User: The target is a GntR family transcriptional regulator: MLTKIDVDSGEPIARRVYRVLRQAIVAMQFRPGQALSEQEIADQLGVSRQPVREAFIKLSESGLLTIRPQRGTFVVKISVKQVLDARFVREAVETAVVRKACETITPAGLAELRDNLKAQWDIADEPVPVRFLELDEAFHRTIAIGAECEYAWRIVEETKAQMDRVRYLSVPYATPIRRLISQHQAVLEAIAARDPAKAEAAMGMHLREILTSLPELESKFPDLFTLEDGAAPPAPKSSSRPAGRSKVAGLR

The starting design is a 67-residue minibinder: SKLEAIKSQARTVQIQAHMVALAIYYFKENVKNGAAESAILQSFNRVIEDTRKLREFLEELRRIIEQ

A model of the two together, with the target as the first chain:
């Protein structure tokens, strides 16, 4: 949702624009392959073009936009390779984080997780649970803070965006919101019980959920996925690649 | 098998129906928040396009059932 930005908040405008646009990309308000205009974004947010340009550069560095000189700026299409790599990194980091949180999380941190989970259940039956993304991010971030390693959240946050777009596509059939919330509940219960092995297993199961749905989604919605790992969308009227690449079938 | 093809296309229909619901959600939020007319129109056009795709997927499902 693009809402006009309050310029008097004290935070740099470009950072606020970055967060708003990142959220719009992750929550599928801006679709994979969609062209974005600096001027249209600036008009919608009520800011000048300069902070939007700065945010576009940062989003490109984060792998969420592709800026092509003289062609425009595009939302990066989903890469199966990048999603699988993000899952691998998240599992390695977040299972270690949740094990440590079993030892270090305070009663206040546990209360925060319980409040967050209650808010997740409150939206579970909404037809379009867009707010789930913010609650999900806060849940994982609170665990990392409870493990006394907020830096781990920074690592996870950078990779999580790739998975989240796929999760929004899979919600209707493969990974219903209620199933995701139940998995969060199992993680919370293991942390509350101070049981690191159970917490690790619950987090690992939760993060592996995407492995079963991803190939089917790519097959059914190919326009949302890149044809090559990390490749930018092709130009509308011309190709930057020689015609020789179109002869891949001849290599058989 | 025919039944597996029906199940697969039904899942595609279900996913596309979700995309329509998402597009409607963003259109309604633009209206509620008093977004610029161009943003309201852009989000409405997304609803229209996603609905056309849903119809295409339903027509394909019918062809599979009728085989």
């Amino acid at each position: 949702m693009l809402t006009k930005i309050d310029v008097d908040s004290g935070e740099p405008i470009a950072r606020r624009v970055y967060r708003v646009l990142r959220q719009a990309i992750v929550a599928m308000q801006f679709r994979p392959g969609q062209a974005l205009s600096e001027q249209e974004i600036a008009d919608q947010l009520g800011v000048s073009r300069q902070p939007v340009r700065e945010a576009f550069i940062k989003l490109s560095e984060s792998g969420l936009l592709t800026i092509r000189p003289q062609r425009g700026t595009f939302v990066v299409k989903i890469s199966v390779k990048q999603v699988l790599d993000a899952r691998f990194v998240r599992e390695a980091v977040e299972t270690a984080v949740v094990r440590k949180a079993c030892e270090t999380i305070t009663p206040a941190g546990l209360a925060e997780l319980r409040d967050n989970l209650k808010a997740q259940w409150d939206i579970a039956d909404e037809p379009v649970p867009v707010r789930f993304l913010e609650l999900d991010e806060a849940f994982h971030r609170t665990i990392a803070i409870g493990a006394e390693c907020e830096y781990a959240w920074r690592i996870v946050e950078e990779t999580k965006a790739q998975m989240d777009r796929v999760r929004y596509l899979s919600v209707p059939y493969a990974t219903p919101i209620r199933r995701l919330i139940s998995q969060h509940q199992a993680v919370l219960e293991a942390i509350a019980a101070r049981d690191p092995a159970k917490a690790e297993a619950a987090m690992g199961m939760h993060l592996r959920e995407i492995l079963t749905s991803l190939p089917e989604l790519e097959s059914k919605f190919p326009d949302l996925f890149t044809l090559e790992d990390g490749a930018a969308p092709p130009a509308p009227k011309s190709s930057s690649r020689p015609a020789g690449r179109s002869k891949v079938a001849g290599l058989r | 098998s025919k039944l597996e093809a029906i199940k697969s296309q039904a899942r595609t229909v279900q996913i596309q129906a979700h995309m329509v619901a998402l597009a409607i959600y963003y259109f309604k939020e633009n209206v509620k928040n008093g977004a610029a007319e161009s943003a309201i129109l852009q989000s409405f056009n997304r609803v229209i396009e996603d609905t056309r795709k849903l119809r295409e997927f339903l027509e394909e499902l019918r062809r599979i059932i009728e085989q």

How does it sit on the target?

Reply: Every structure and outcome here comes from a prediction model, with nothing measured in a lab. The binder's first helix supplies most of the interface. Its I15 lies against target Y173, L217 and F221, M19 against R31 and L169, L22 against M28, and Y26 against Q29 and V130. From the second helix, binder D50 forms a salt bridge with target R31, while binder R46 brings a like charge close to that same arginine.

User: What happens with H to V at position 18 and M to Y at position 19?

Reply: This variant ranks worse than the start. Binder H18 originally touches target P172 and hydrogen bonds to the Y168 backbone, which a valine side chain cannot do, and tyrosine adds bulk beside target R31 and L169. The variant cannot be placed reliably, so its contacts are unknown and neither change can be singled out.

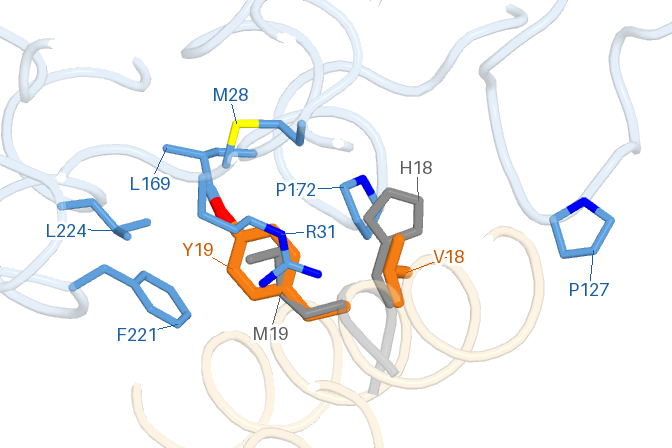
H to V at position 18 and M to Y at position 19 are shown with old side chains gray, new ones orange and target residues, including R31, L169 and P172, blue. Each close-up shows one of several predicted models, with close polar atoms joined by dashes; the text goes by what most predictions agree on, which may be fewer bonds.

User: And Y to M at position 26 with Q to M at position 42?

Reply: Together they are expected to hurt. Binder Y26 hydrogen bonds to the backbone of target A27, whereas binder Q42 only grazes target E40 and Q44. Losing the ring may matter, but the changes come together and the predicted arrangement is too uncertain to tell.

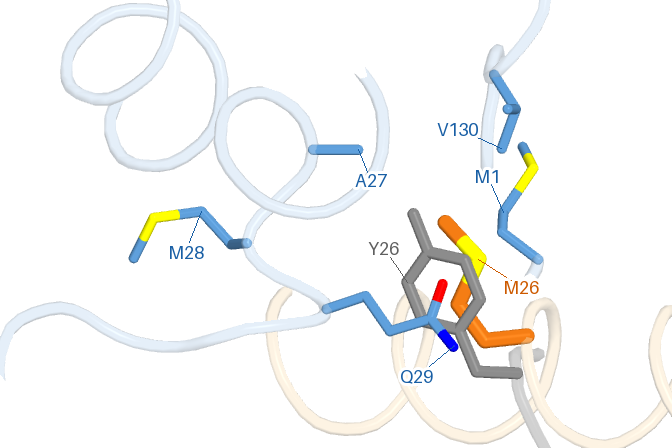
Y to M at position 26 appears with target A27, Q29 and V130.

User: What about M to L at position 19?

Reply: It ranks better and becomes the working design. Leucine keeps the contacts with target R31 and L169, and its backbone gains a hydrogen bond to R31, although binder H18 loses its bond to target Y168. A shorter, less flexible hydrophobic side chain may let the helix settle more comfortably here.

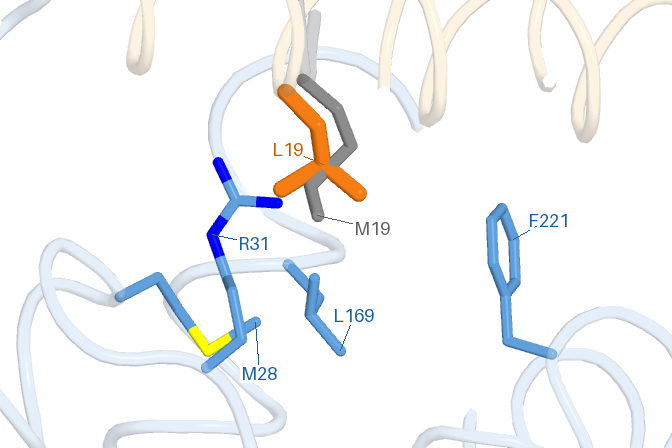
M to L at position 19 is drawn among target M28, R31, L169 and F221.

User: How does K to N at position 53 fare?

Reply: It ranks about level with the working design, so lysine stays. Binder K53, on the second helix, only brushes target D223, and asparagine finds no lasting partner, so there seems little to lose.

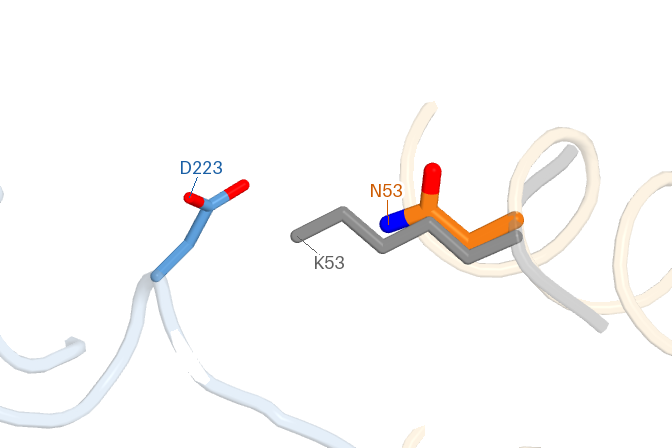
K to N at position 53 is shown beside target D223.

User: What does L to Q at position 22 do?

Reply: Computed binding goes down. Like leucine, glutamine rests against target M28 and Y168, and it adds hydrogen bonds to R31, Y168 and the A27 backbone. However, binder L19 and Y26 lose their own bonds to target R31 and A27, and binder N33 leaves target T3. The new bonds may simply come at the expense of existing ones.

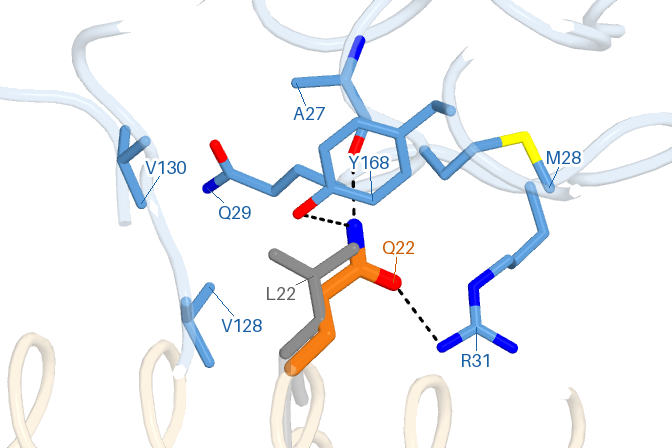
L to Q at position 22 appears with target A27, M28, R31 and Y168.

User: And A to E at position 23?

Reply: That brings a large predicted loss. Binder A23 hardly reaches target R31, while glutamate presses against it and forms a salt bridge. Those contacts look favorable and do not explain the result. Possibly a large charged group is costly to fit, and to strip of water, in the space alanine occupies.

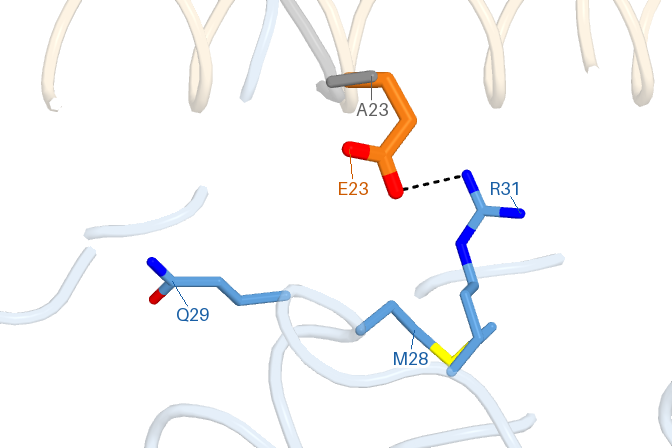
A to E at position 23 is drawn with target M28, Q29 and R31.

User: What about F to Q at position 57?

Reply: Computed binding is essentially unchanged, and phenylalanine stays. Its ring, on the second helix, leans on target F221, which glutamine only skims. Binder L22 meanwhile picks up target V128, so the aromatic contact is perhaps dispensable or offset.

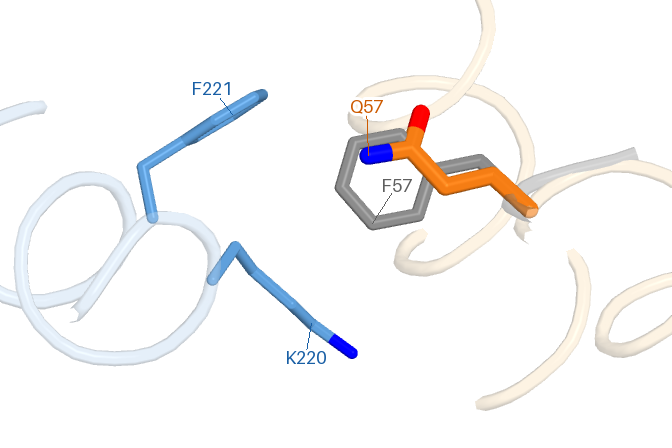
F to Q at position 57 is shown near target K220 and F221.

User: How about N to D at position 45?

Reply: The ranking holds steady, and the change is not kept. Neither side chain makes a persistent contact from this second-helix position, so the added negative charge probably faces solvent.

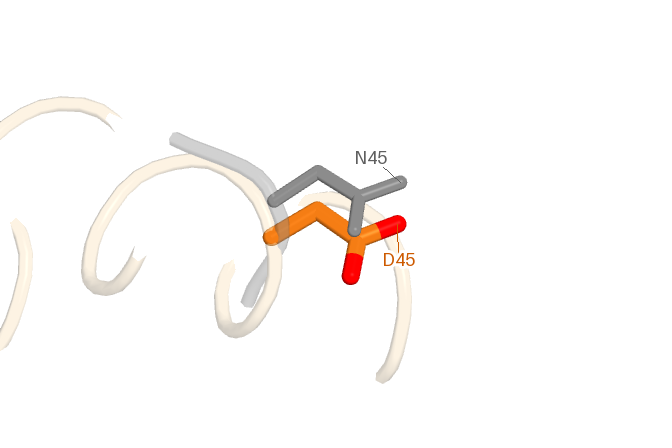
N to D at position 45 is shown with no target residue near enough to draw.

User: What comes of F to H at position 57?

Reply: It is expected neither to help nor to hurt. Histidine makes only glancing contact with target K220 and F221. Phenylalanine remains, but this result and the glutamine one suggest that close packing on F221 from here contributes little.

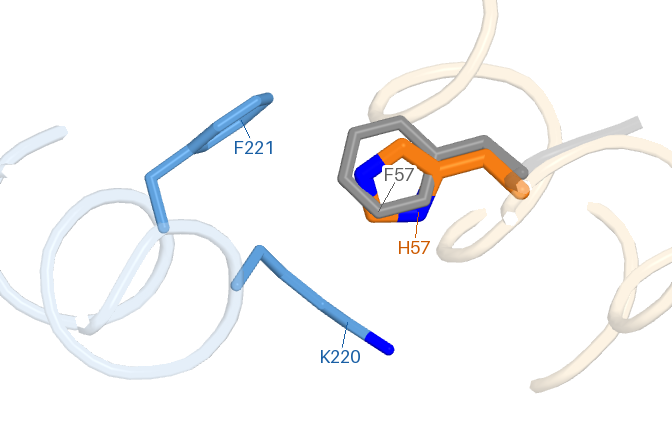
F to H at position 57 appears beside target K220 and F221.

User: And E to S at position 29 with A to E at position 39?

Reply: The pair ranks worse. Serine largely gives up the contact of binder E29 with target M1, while glutamate at 39 meets target Q44 as alanine does. Binder N30 and N33 take up contact with M1, and N33 leaves target T3. Either change could be responsible.

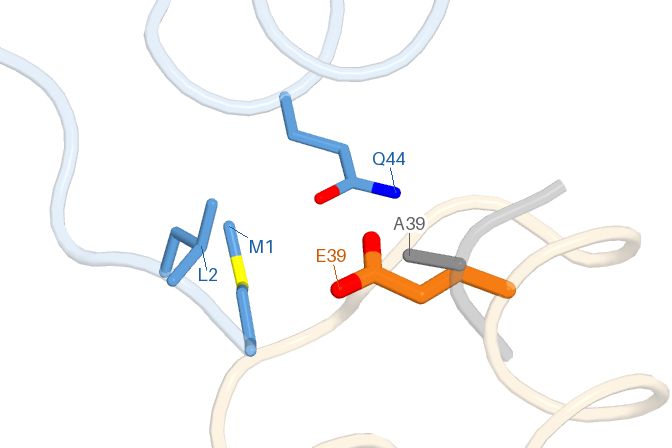
A to E at position 39 is drawn with target M1, L2 and Q44.

User: What does N to S at position 33 do?

Reply: There is no clear predicted gain or loss, so asparagine stays. Binder N33, late in the first helix, rests on target T3, which the shorter serine scarcely reaches. That contact appears to count for little.

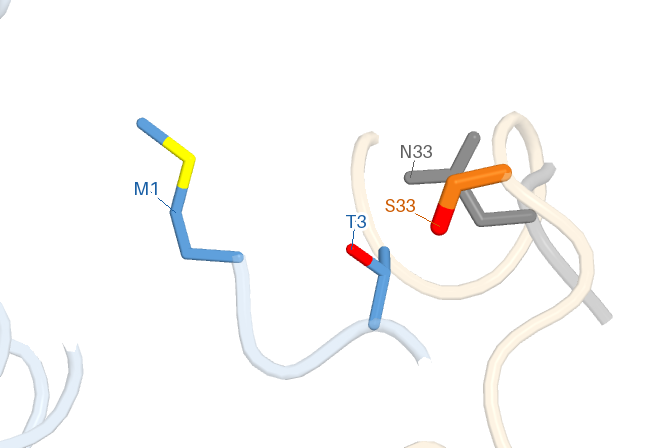
N to S at position 33 is shown with target M1 and T3.

User: How does R to M at position 46 fare?

Reply: Computed binding goes up, and M46 joins L19 in the working design. Methionine lies against target R31 as arginine does, probably relieving the repulsion between positive charges while keeping a slim, flexible shape. Elsewhere, binder L22 and Y26 gain contacts with target V128 and V130 respectively, and binder S38 hydrogen bonds to target Q44.

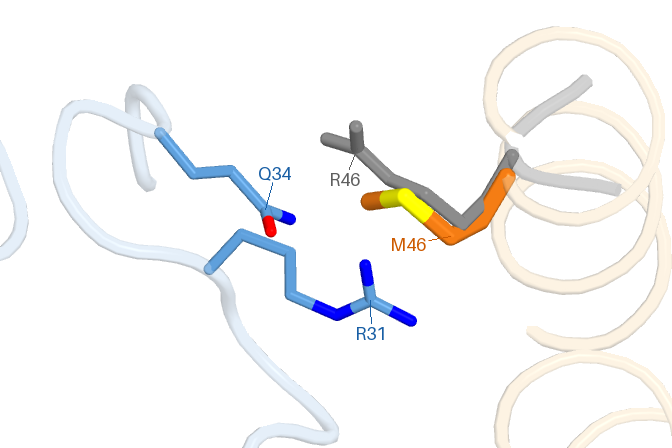
R to M at position 46 appears next to target R31 and Q34.

User: What about A to S at position 36?

Reply: It is expected to hurt. Binder A36, in the loop between the helices, nestles against target Q44. Serine loosens that contact, and the bond from binder S38 to Q44 disappears, suggesting that even an added hydroxyl can unsettle this turn.

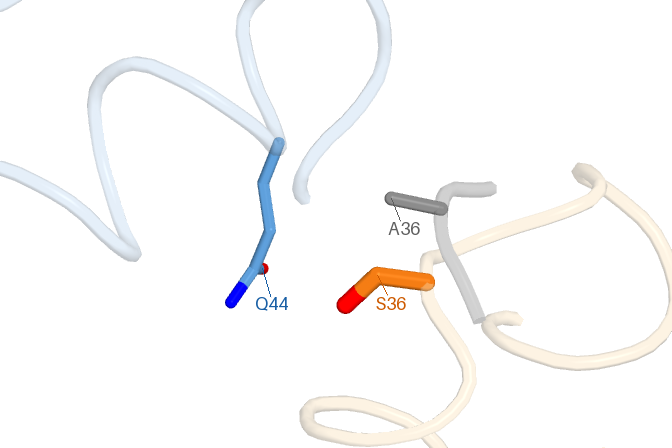
A to S at position 36 is drawn beside target Q44.

User: And R to T at position 11 with Y to F at position 26?

Reply: This is a predicted gain, and both enter the working design. Threonine gives up a salt bridge with target E216 but keeps Y173 and adds K220. Phenylalanine, lacking the hydroxyl, trades the hydrogen bond to target A27 for packing against it, and retains M1, Q29 and V130. The backbone of binder S8 also gains a bond to target K220, and binder H18 reaches target V128. The credit cannot be divided between the two changes.

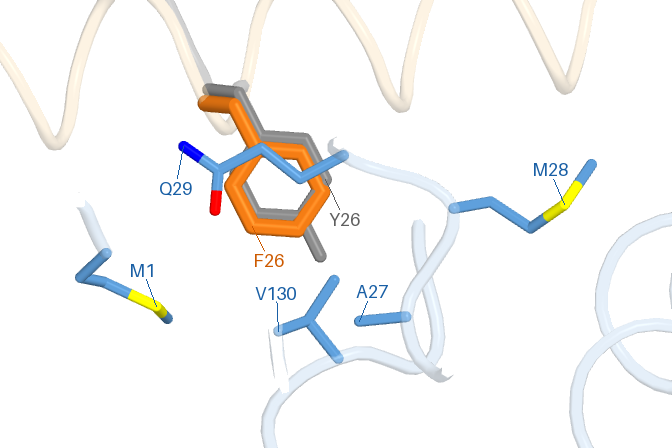
Y to F at position 26 is shown among target M1, A27, Q29 and V130.

User: What happens with S to Q at position 38 and D to N at position 50?

Reply: The variant ranks far worse. Binder S38 only skirts target E40 and Q44, and glutamine holds on to neither. Asparagine reduces the salt bridge with target R31 to a hydrogen bond, and binder K53 now sits near that like charge. The lost negative charge is a plausible cause, though no variant isolates it.

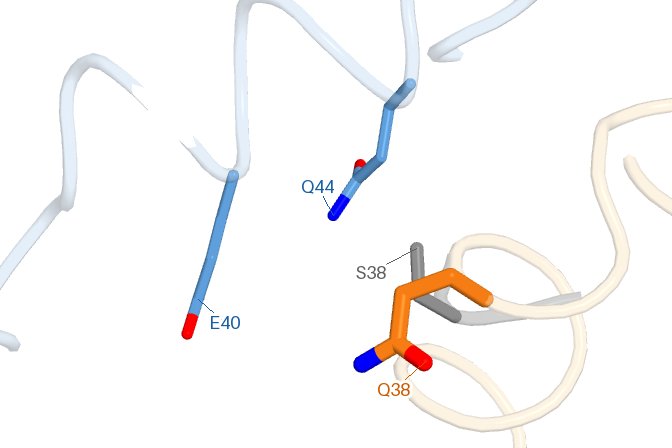
S to Q at position 38 appears with target E40 and Q44.

User: How about M to Y at position 46?

Reply: Computed binding goes down sharply. Tyrosine still meets target R31 and adds a hydrogen bond to Q34, but contacts along the first helix shift. Despite some new ones, binder L19 loses its bond to target R31, I15 loses target L169 and H18 loses target V128. The bulky ring may alter how the whole binder sits.

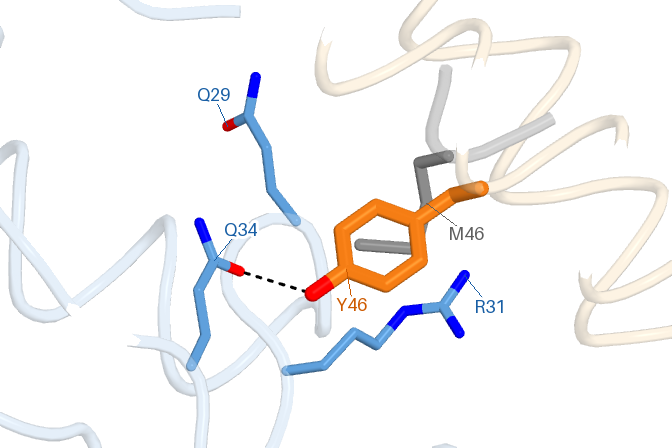
M to Y at position 46 is drawn with target Q29, R31 and Q34.

User: What does L to N at position 22 do?

Reply: It ranks about the same, and leucine stays. Asparagine keeps target M28 and Y168, drops V128, and hydrogen bonds to R31, Y168 and the A27 backbone. Glutamine finds the same partners in an earlier working design, but here binder L19 keeps its bond to R31. The shorter side chain or the altered surroundings could explain the difference.

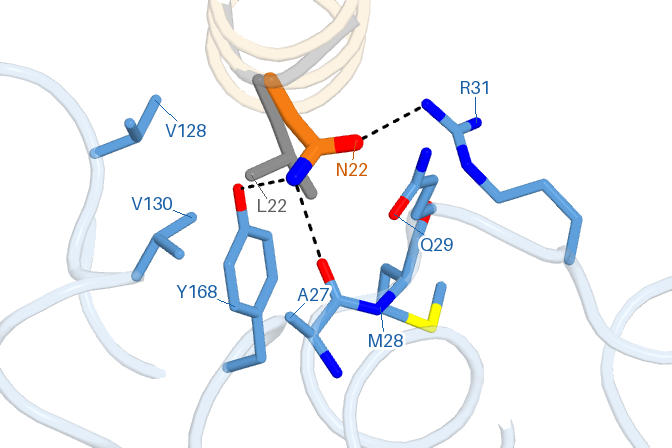
L to N at position 22 is shown with target A27, M28, R31, V128 and Y168.

User: And F to D at position 26?

Reply: The predicted loss is large. Phenylalanine spans target M1, A27, Q29 and V130, whereas aspartate merely brushes M1. Binder H18, L22 and A36 lose contacts too. A short, charged side chain seems poorly suited to covering this largely nonpolar patch.

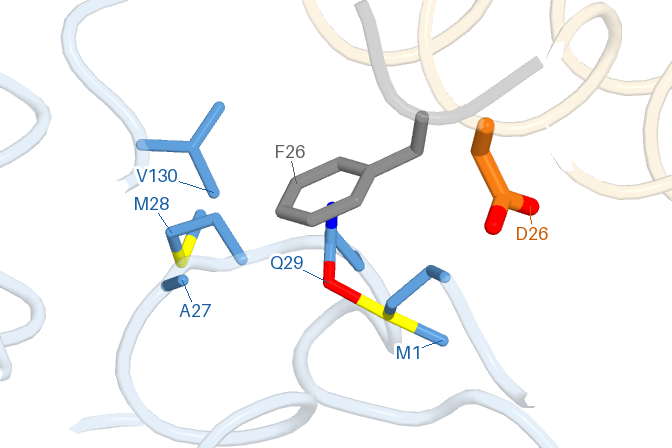
F to D at position 26 appears among target M1, A27, Q29 and V130.

User: Which design ranks best overall?

Reply: It combines R to T at position 11, M to L at position 19, Y to F at position 26 and R to M at position 46. It ranks far better than the start, and its interface is predicted with confidence.

Its sequence is: SKLEAIKSQATTVQIQAHLVALAIYFFKENVKNGAAESAILQSFNMVIEDTRKLREFLEELRRIIEQ

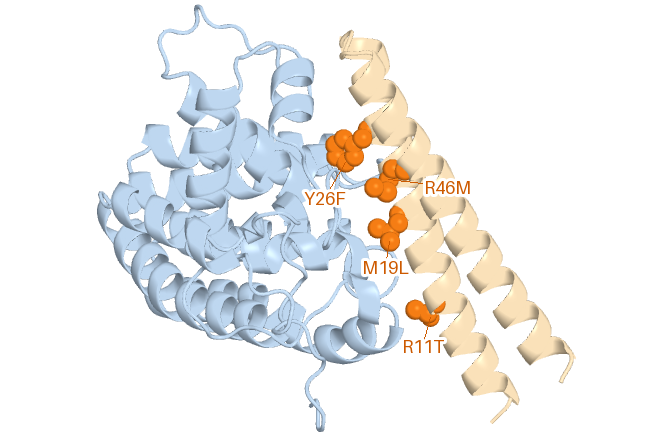
The whole complex shows the target in pale blue and the binder in pale orange, with side chains that differ from the start as orange spheres.

User: What does this target want from a binder?

Reply: The predictions favor a largely hydrophobic face on the first helix, with leucine at 19 against target L169 and an aromatic ring at 26 over target A27, Q29 and V130. Position 22 accepts leucine or asparagine. Binder T11, Q14, I15 and H18 extend the interface around target P172 and Y173, though none is changed alone. Around target R31, the favored arrangement is small alanine at 23, flexible, neutral methionine at 46 and probably a negative charge at 50. Alanine also suits loop position 36, while 33, 45, 53 and 57 tolerate the changes tried.

The predictions disfavor glutamine at 22, glutamate at 23, aspartate at 26, serine at 36, and arginine or tyrosine at 46. An extra hydrogen bond or salt bridge is no guarantee of a predicted gain, especially when neighboring contacts give way.